User: The site on this DUF2158 domain-containing protein from Pseudomonadota mixes greasy side chains with hydroxyl groups and an aspartate, spread over strands and loops. How can an antibody Fv cover the nonpolar parts without burying polar groups that have no partner?

The target sequence is: MGIAMPTKAQTATENSSTDLPEHFTARIDGKVQHRVGDGPLEDLPIGQEVQVDVAIASMVVSWRSEGQPITTTLAREEFLLYVDDGSITILS

The starting Fv is: VH: QVQLQESGPGLVKPSQTLSLTCSFSGFSLSDPDVVLGWIRQPSGKGLEWLAHIEYDDEKSYNPSLKSRLTISKDTSKNQVSLKITSVTAADTAVYFCARFDALEMPVESWGQGTLVTVSS VL: DIQMTQSTSSLSASVGDRVTITCRASQSVKLLLNWYQQKPGKAVKLLIYWANLLISGVPSRFSGSGSGTDYTLTISSLQQEDFATYFCQQSLLLPITFGQGTKLEIK

Co-folded model of the target and the binder:
Amino acid sequence: MGIAMPTKAQTATENSSTDLPEHFTARIDGKVQHRVGDGPLEDLPIGQEVQVDVAIASMVVSWRSEGQPITTTLAREEFLLYVDDGSITILS
Amino acid sequence: QVQLQESGPGLVKPSQTLSLTCSFSGFSLSDPDVVLGWIRQPSGKGLEWLAHIEYDDEKSYNPSLKSRLTISKDTSKNQVSLKITSVTAADTAVYFCARFDALEMPVESWGQGTLVTVSS
Amino acid sequence: DIQMTQSTSSLSASVGDRVTITCRASQSVKLLLNWYQQKPGKAVKLLIYWANLLISGVPSRFSGSGSGTDYTLTISSLQQEDFATYFCQQSLLLPITFGQGTKLEIK
């Protein structure tokens, strides 16, 4: 299963980040991990600009690597934790 | 190991409230990866998502049924319930309890379904 | 709402055939696309999630592909037990929606 690390309900980032647009771009600025199926946790490329789309309970994160489209999913709360600690920087 | 079992009234008269209960085992409602909900299938028709409830009690409802739906959970009893008010013949369907995975929201486990008929 | 369309409601095939079932979304579902098998008298079974990830225990003859609005389920060599109704489902946006199903029948 994916990582579920719920943020406590009263964090300041909950109030400041809950108004994310349905679609935006971001940059990977720190250690951000994802998993495809049962596979190992793998790092997203540091410096990578990504497209983010808000889904039902997750963030769909996509980019191109060597011309190939790559898509992965982060739990919403996990994504917000990464934004809060600076590993993901929201651009637009 | 994961088991979901629906319990429902079988027959409900028009304008009454339909109440369904899902009893489950093999997982906990306190698990953030667990989302429980309800899907129905009218005879000869497709599947229709109704509602789901998350570990933190966040609830989502199909807007096409407006405010007729109420989903709730009882973590101590391992149960999730759905109420549908003001039923009509259009609410006749097989009702499935469904366990979604929170990340990609597939329905990982389905109950066997319980038929509810709305008839005078 | 995202509409899911399975243009073929019924498909006839023989054991051993390669079968392809298609699913089109009214807008991109960004790989948040799942496939299910429904047989009379049995619980509905998840086969594939995230467009192409096979659930443990599902035979490897099942595969998924596609992106954006167009997705397919392929059975590479049809077996007797594969005659069933197959549904796609998107989980990108609420309301969660399903295709109307494709019934795979023995020829």

Model: Every structure and binding outcome here comes from computation, and none from measurement. Numbering is sequential along each chain, with binder residues marked VH or VL.

In the starting model, VH Met105, VL Leu94 and VL Ile96 gather around target Ile56, on a loop. VL Trp50 lies across the target strand from Thr71 to Thr73, and VL Lys30 forms a salt bridge with target Asp53. This design is the first running best.

User: Is the Fv a worse binder after VL Leu94Met?

Model: Yes, it is predicted to bind worse. Leu94, in CDR-L3, rests against target Ile56, while the methionine candidate cannot be placed reliably. A branched side chain may fit here better than a flexible, unbranched one. Leucine stays.

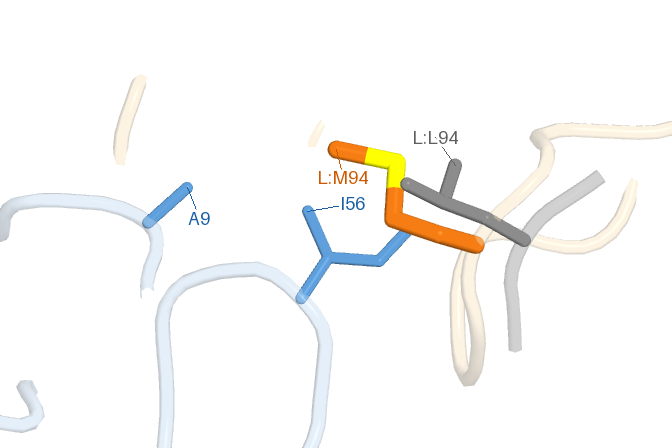
VL Leu94Met near target Ala9 and Ile56, with the old side chain in gray, the new one in orange and target residues in blue. Only one of the repeated predictions is pictured each time, with dashes for its possible hydrogen bonds; some don't hold up in repeat predictions, and the text doesn't count them.

User: With VH Asp101Trp, does the binder become less sticky toward the target?

Model: Yes, less sticky in the prediction, so aspartate stays. This CDR-H3 residue only grazes target Met1, and the candidate has no dependable bound model. The bulky indole might disturb the loop, but no contact shows that.

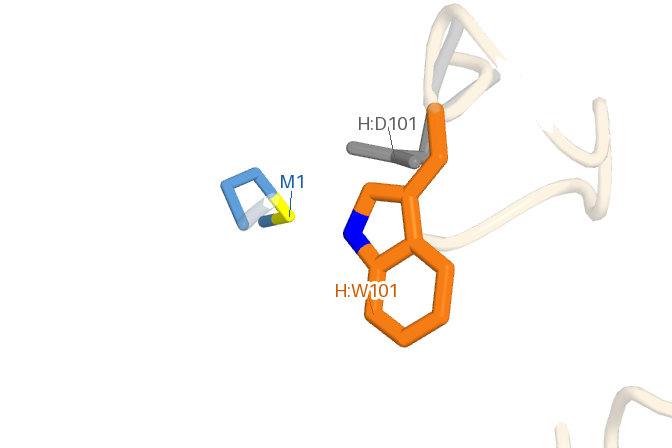
VH Asp101Trp near target Met1, with the candidate laid onto the earlier design's pose.

User: Rank VH Glu104Gln plus VL Ile96Met against the running best: which binds more strongly?

Model: The candidate is predicted to be stronger, and both substitutions carry forward. In CDR-H3, glutamate only brushes target Thr73, whereas glutamine hydrogen-bonds to it. In CDR-L3, methionine keeps isoleucine's contact with target Ile56. The Fv shifts, and packing is lost between VH Leu103 and target Thr73 and between VL Leu32 and target Val60. The neutral amide or the more pliable methionine could be responsible, but their effects cannot be separated.

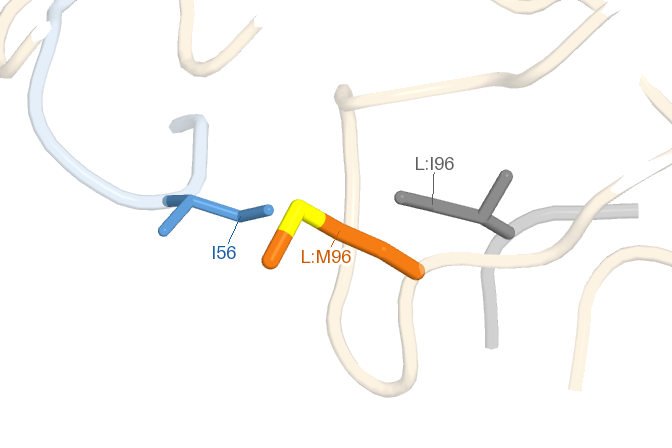
VL Ile96Met beside target Ile56.

User: Is VH Tyr55Leu with VL Leu94Val bad news for binding?

Model: Yes, predicted binding falls, and neither is kept. VH Tyr55, in CDR-H2, skims target Ala9, while its replacement finds no lasting partner. Valine at VL 94 still meets target Ile56, though the pose moves. The shorter side chain may fill that space less well, or the missing ring may matter.

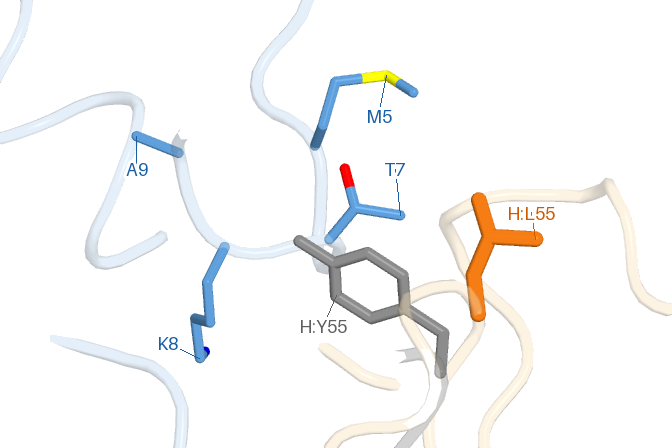
VH Tyr55Leu with target Met5, Thr7, Lys8 and Ala9.

User: Does VH Asp33Thr with VL Ile55Val make a worse binder than the running best?

Model: Yes, it is computed to bind worse and is set aside. VH Asp33 in CDR-H1 lightly touches target Pro6 and Thr7, as VL Ile55 in CDR-L2 does target Met1. Neither replacement holds a contact, although VL Tyr49 now reaches target Gly37. Such marginal changes do not readily explain the decline.

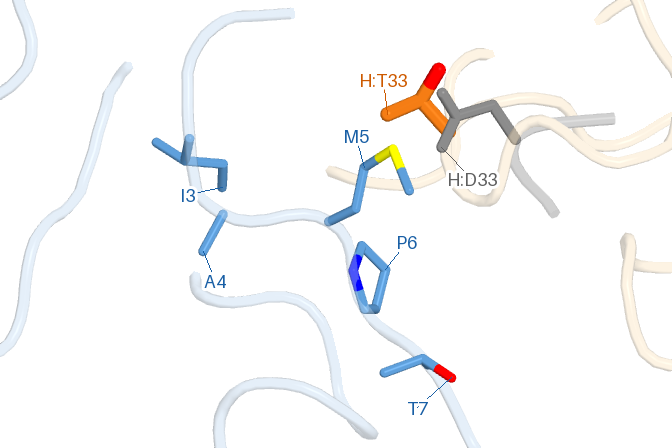
VH Asp33Thr beside the target stretch from Ile3 to Thr7.

User: Does VH Leu103Ile make the binder less sticky?

Model: No, it is predicted to be stickier and becomes the running best. This CDR-H3 leucine sits against target Ala75 and makes a backbone hydrogen bond to target Ser58. In a shifted pose, isoleucine gives up that bond and lies against target Pro6 and Ala75. Branching closer to the backbone may shape the loop more favorably while keeping a nonpolar surface toward the alanine.

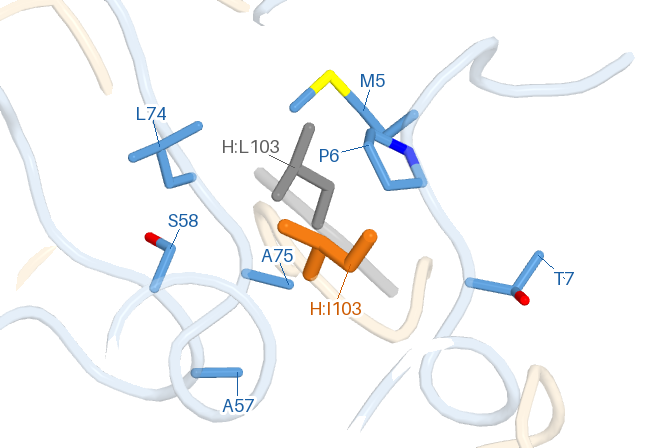
VH Leu103Ile among target residues including Pro6, Ser58 and Ala75.

User: Which binds more strongly, VL Leu93Tyr or the running best?

Model: The running best, by prediction, so leucine stays. From CDR-L3 it grazes target Val54 and Ile56. Tyrosine also reaches target His23, Asp53 and Ala55, but all its contacts are glancing. The larger ring seems to approach more surface without settling against it.

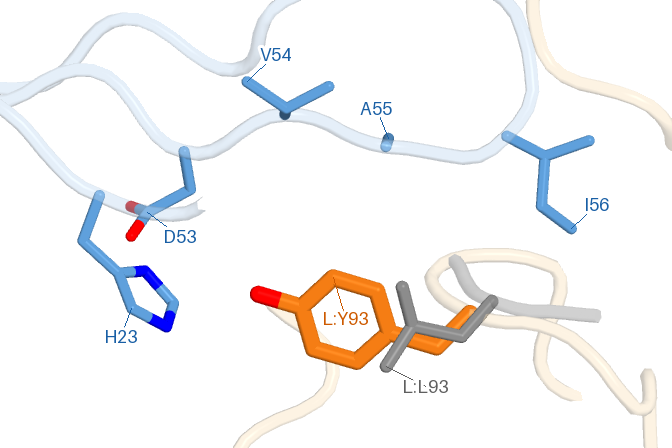
VL Leu93Tyr with target His23 and Asp53 through Ile56.

User: Is VH Gln104Glu together with VL Leu53Arg bad news?

Model: Neither good nor bad: expected binding is about the same, and the running best stands. Glutamate keeps the hydrogen bond to target Thr73 and also presses against it, so that bond does not require an amide. In CDR-L2, arginine trades leucine's contact with target Val36 for one with Gly37. Both changes may be tolerated, or they may offset each other.

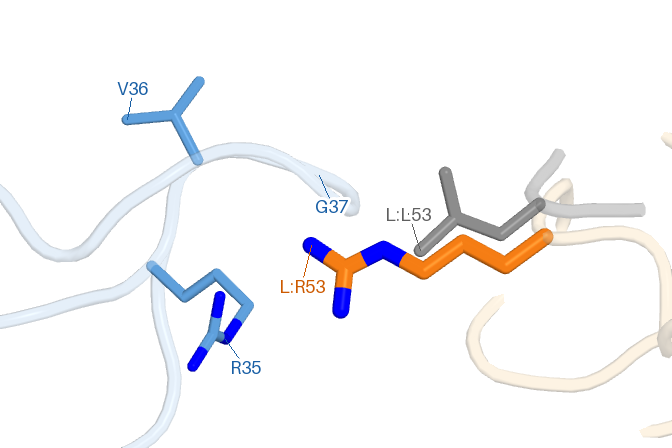
VL Leu53Arg beside target Arg35, Val36 and Gly37.

User: Is the Fv a worse binder after VH Glu108Leu and VH Ser109Tyr?

Model: No, it is modelled as binding about equally, and the pair is not adopted. At this end of CDR-H3, Glu108 leans on target Ile3, a contact that leucine loses. Neither serine nor tyrosine at VH 109 engages the target consistently. The Ile3 contact therefore looks dispensable.

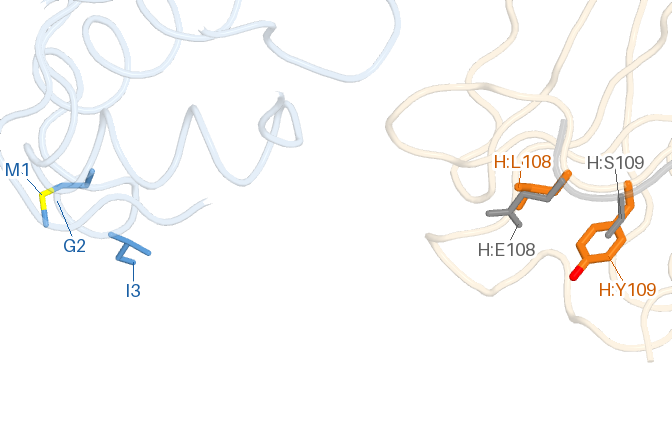
VH Glu108Leu and VH Ser109Tyr near target Met1, Gly2 and Ile3.

User: With VH Glu108Arg, does the binder lose stickiness?

Model: Yes, it is predicted to be less sticky, so glutamate remains. Arginine loses the contact with target Ile3, and the Fv repositions. Since the leucine candidate loses that contact without a net penalty, the charge reversal or the altered pose is a likelier cause.

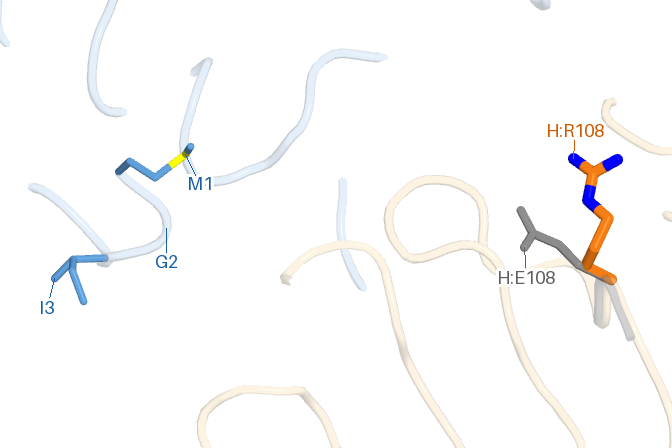
VH Glu108Arg near target Met1, Gly2 and Ile3.

User: How does VH Ala102Val rank against the running best?

Model: The running best has the stronger computed binding and is retained. Either residue at this CDR-H3 position only brushes target Ala57. Elsewhere, VH Pro32 gains packing against target Thr7, and VL Trp50 against target Val36. These gains do not account for the drop; perhaps valine crowds its own loop.

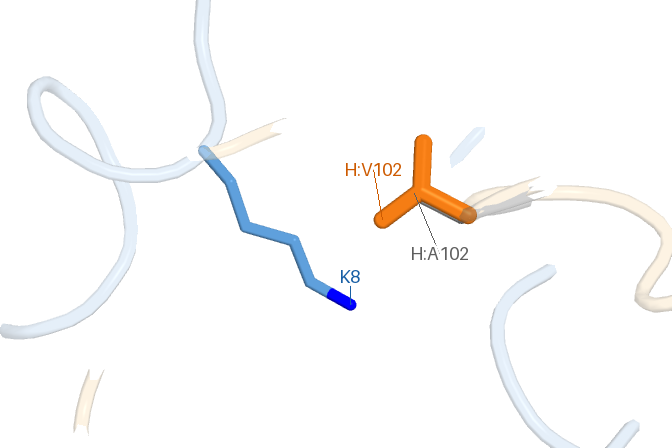
VH Ala102Val with target Lys8.

User: Is VL Leu32Gly with VL Ser91Asp bad news for binding?

Model: Yes, very bad: predicted binding is far worse, and both are dropped. Leu32 in CDR-L1 lightly touches target Ala55 and Val60, and Ser91 in CDR-L3 just reaches target Ile56. The candidate yields no trustworthy pose. Glycine could loosen its loop, and aspartate could put an unpaired charge beside a greasy side chain, but neither is tested alone.

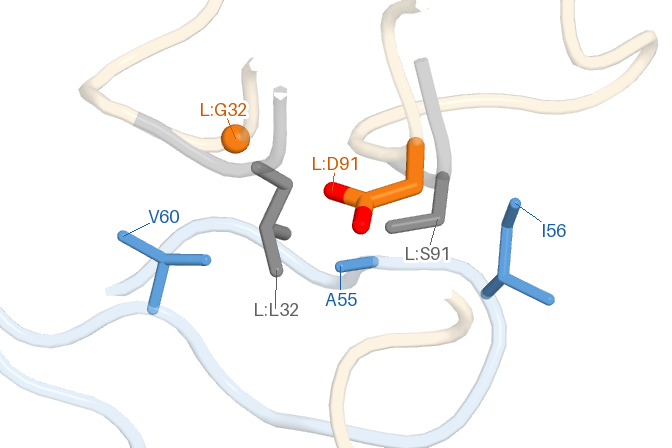
VL Leu32Gly and VL Ser91Asp with target Ala55, Ile56 and Val60.

User: Do VH Gln104Arg and VL Leu94Phe leave a worse binder than the running best?

Model: Yes, a far worse one by prediction, so neither carries forward. The glutamine hydrogen-bonds to target Thr73 and the leucine nestles against target Ile56, while the candidate's placement is too uncertain to read. Both replacements are larger, so crowding at either position is plausible.

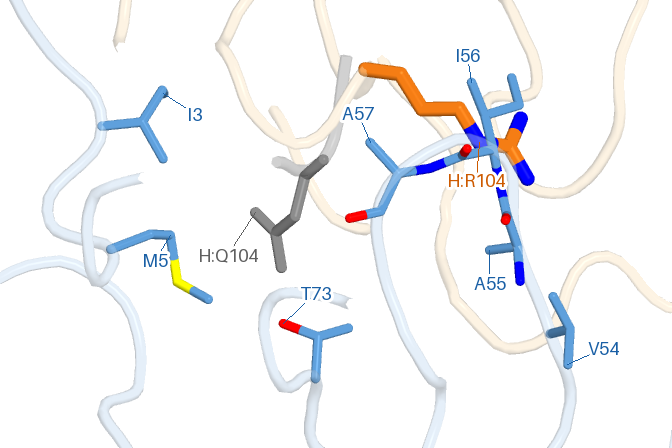
VH Gln104Arg, with the candidate laid onto the earlier design's pose, among target residues including Ile56, Ala57 and Thr73.

User: Does the binder become less sticky with VL Leu92Phe?

Model: No, it is expected to be stickier, and it takes over as the running best. Leucine at this CDR-L3 position contacts target Ala55, and its backbone hydrogen-bonds to the backbone of target Ile56. Phenylalanine preserves both interactions and adds packing against target Asp53. Its broad, flat ring probably covers more of the place where strand turns into loop, without upsetting the backbone pairing.

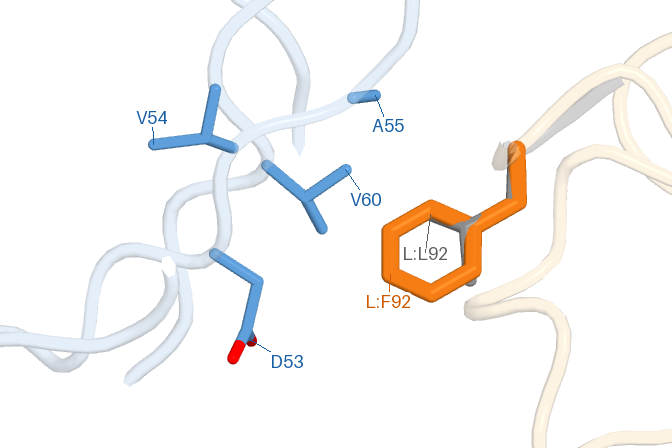
VL Leu92Phe with target Asp53, Val54, Ala55 and Val60.

User: Which is stronger, the running best or VH Met105Asp with VL Leu31Phe?

Model: The running best, by a wide predicted margin, so it stays. Met105 in CDR-H3 covers target Ile56 and Ala57, and Leu31 in CDR-L1 meets target Thr71. No reliable complex emerges for the candidate. Stripping water from a carboxylate to set it against nonpolar side chains should be costly, though the added ring may also contribute.

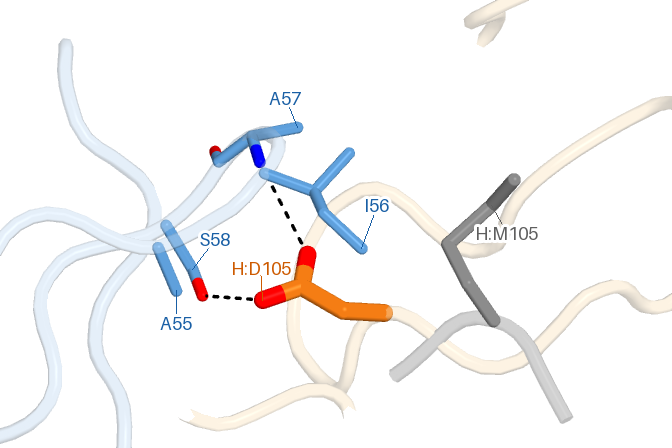
VH Met105Asp beside target Ala55 through Ser58.

User: Is VH Tyr55Phe bad news for the binder?

Model: No, predicted binding is about level, and tyrosine is kept. Neither ring makes a persistent target contact in the current pose, which may be why removing the hydroxyl matters so little.

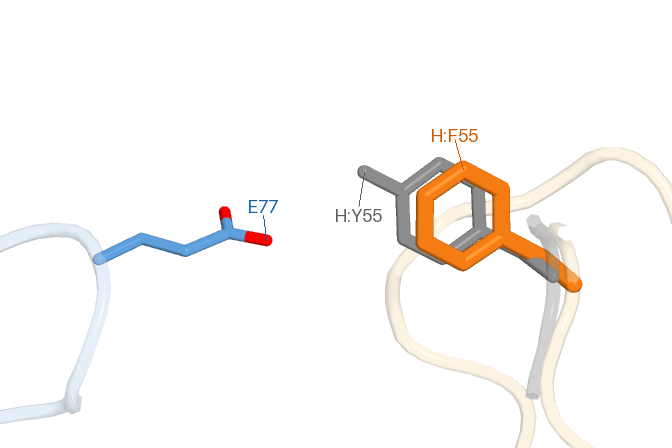
VH Tyr55Phe with target Glu77.

User: Is the Fv a worse binder after VL Ser91Arg?

Model: Yes, it is predicted to bind far worse, and serine stays. Where serine merely skims target Ile56, arginine hydrogen-bonds to that residue's backbone and to target Ser58, and VL Leu32 regains its packing on target Val60. However, VH Met105 loses packing against target Ala57, VL Lys30 against target Asp53, and VL Trp50 against target Thr73. Making room for a long, charged side chain apparently costs more than the new bonds return.

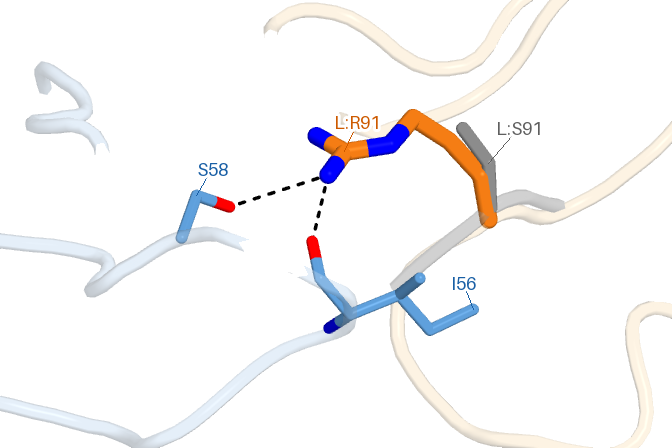
VL Ser91Arg with target Ile56 and Ser58, with the old binder laid onto the new pose.

User: With VL Trp50Leu and VL Ser91Ile, does the binder become less sticky?

Model: Yes, much less sticky in the model, and neither is retained. Trp50 in CDR-L2 spans target Thr71, Thr72 and Thr73, whereas leucine scarcely reaches Thr73. Isoleucine at VL 91, like serine, only grazes target Ile56. VH Met105 loses its hold on that same target residue, although VL Leu32 picks up target Val60. Both the uncovered strand and the extra bulk at VL 91 could contribute.

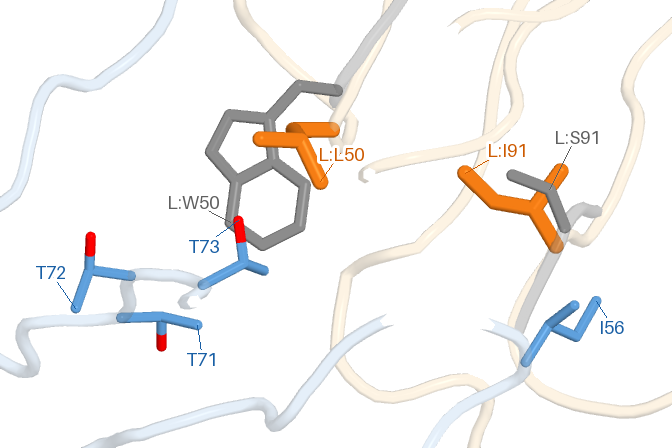
VL Trp50Leu and VL Ser91Ile with target Ile56 and Thr71 through Thr73.

User: Which design ranks best overall?

Model: It is the Fv carrying VH Leu103Ile, VH Glu104Gln, VL Leu92Phe and VL Ile96Met. It is predicted to bind far better than the start, and its interface is modelled with confidence.

Its sequence is: VH: QVQLQESGPGLVKPSQTLSLTCSFSGFSLSDPDVVLGWIRQPSGKGLEWLAHIEYDDEKSYNPSLKSRLTISKDTSKNQVSLKITSVTAADTAVYFCARFDAIQMPVESWGQGTLVTVSS VL: DIQMTQSTSSLSASVGDRVTITCRASQSVKLLLNWYQQKPGKAVKLLIYWANLLISGVPSRFSGSGSGTDYTLTISSLQQEDFATYFCQQSFLLPMTFGQGTKLEIK

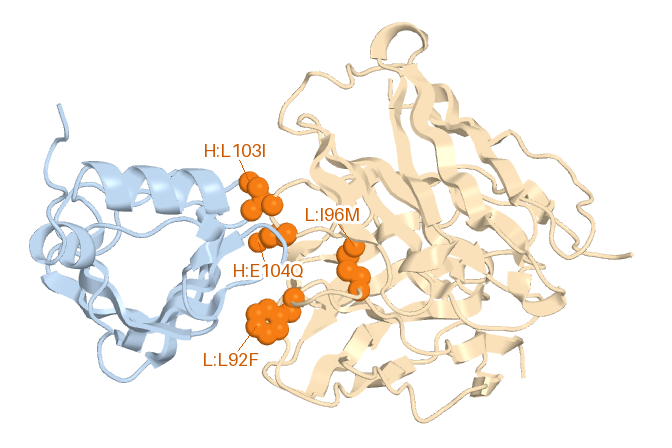
The whole final complex, with the target in pale blue, the binder in pale orange and side chains that differ from the start as orange spheres.

User: What does this target want from a binder?

Model: The predictions favor a nonpolar collar around target Ile56, made of VH Met105, VL Leu94 and VL Met96. Beside it, they favor an aromatic ring at VL 92, covering target Asp53 and Ala55 while the backbone pairs with target Ile56. They also prefer isoleucine to leucine at VH 103, against target Ala75. The choices at VL 92 and VH 103 each have the support of a single substitution.

Along the target's threonine strand, the favored design sets the broad ring of VL Trp50, with VL Leu31 on target Thr71 and a hydrogen-bonding partner for target Thr73 at VH 104, where glutamine or glutamate can make the bond. VL Leu53 meets target Val36. VL Lys30 lies on target Val60 and pairs its charge with target Asp53, though no candidate tests it.

The predictions argue against arginine at VL 91 or VH 108, methionine at VL 94, and the bulkier replacements tried at VH 101, VH 102 and VL 93. Paired substitutions suggest, less directly, avoiding a charge at VH 105, a smaller side chain at VL 50, and other departures from serine at VL 91 or leucine at VL 94. Overall, they favor modest changes that preserve the fit around target Ile56, since added contacts or hydrogen bonds alone do not ensure better predicted binding.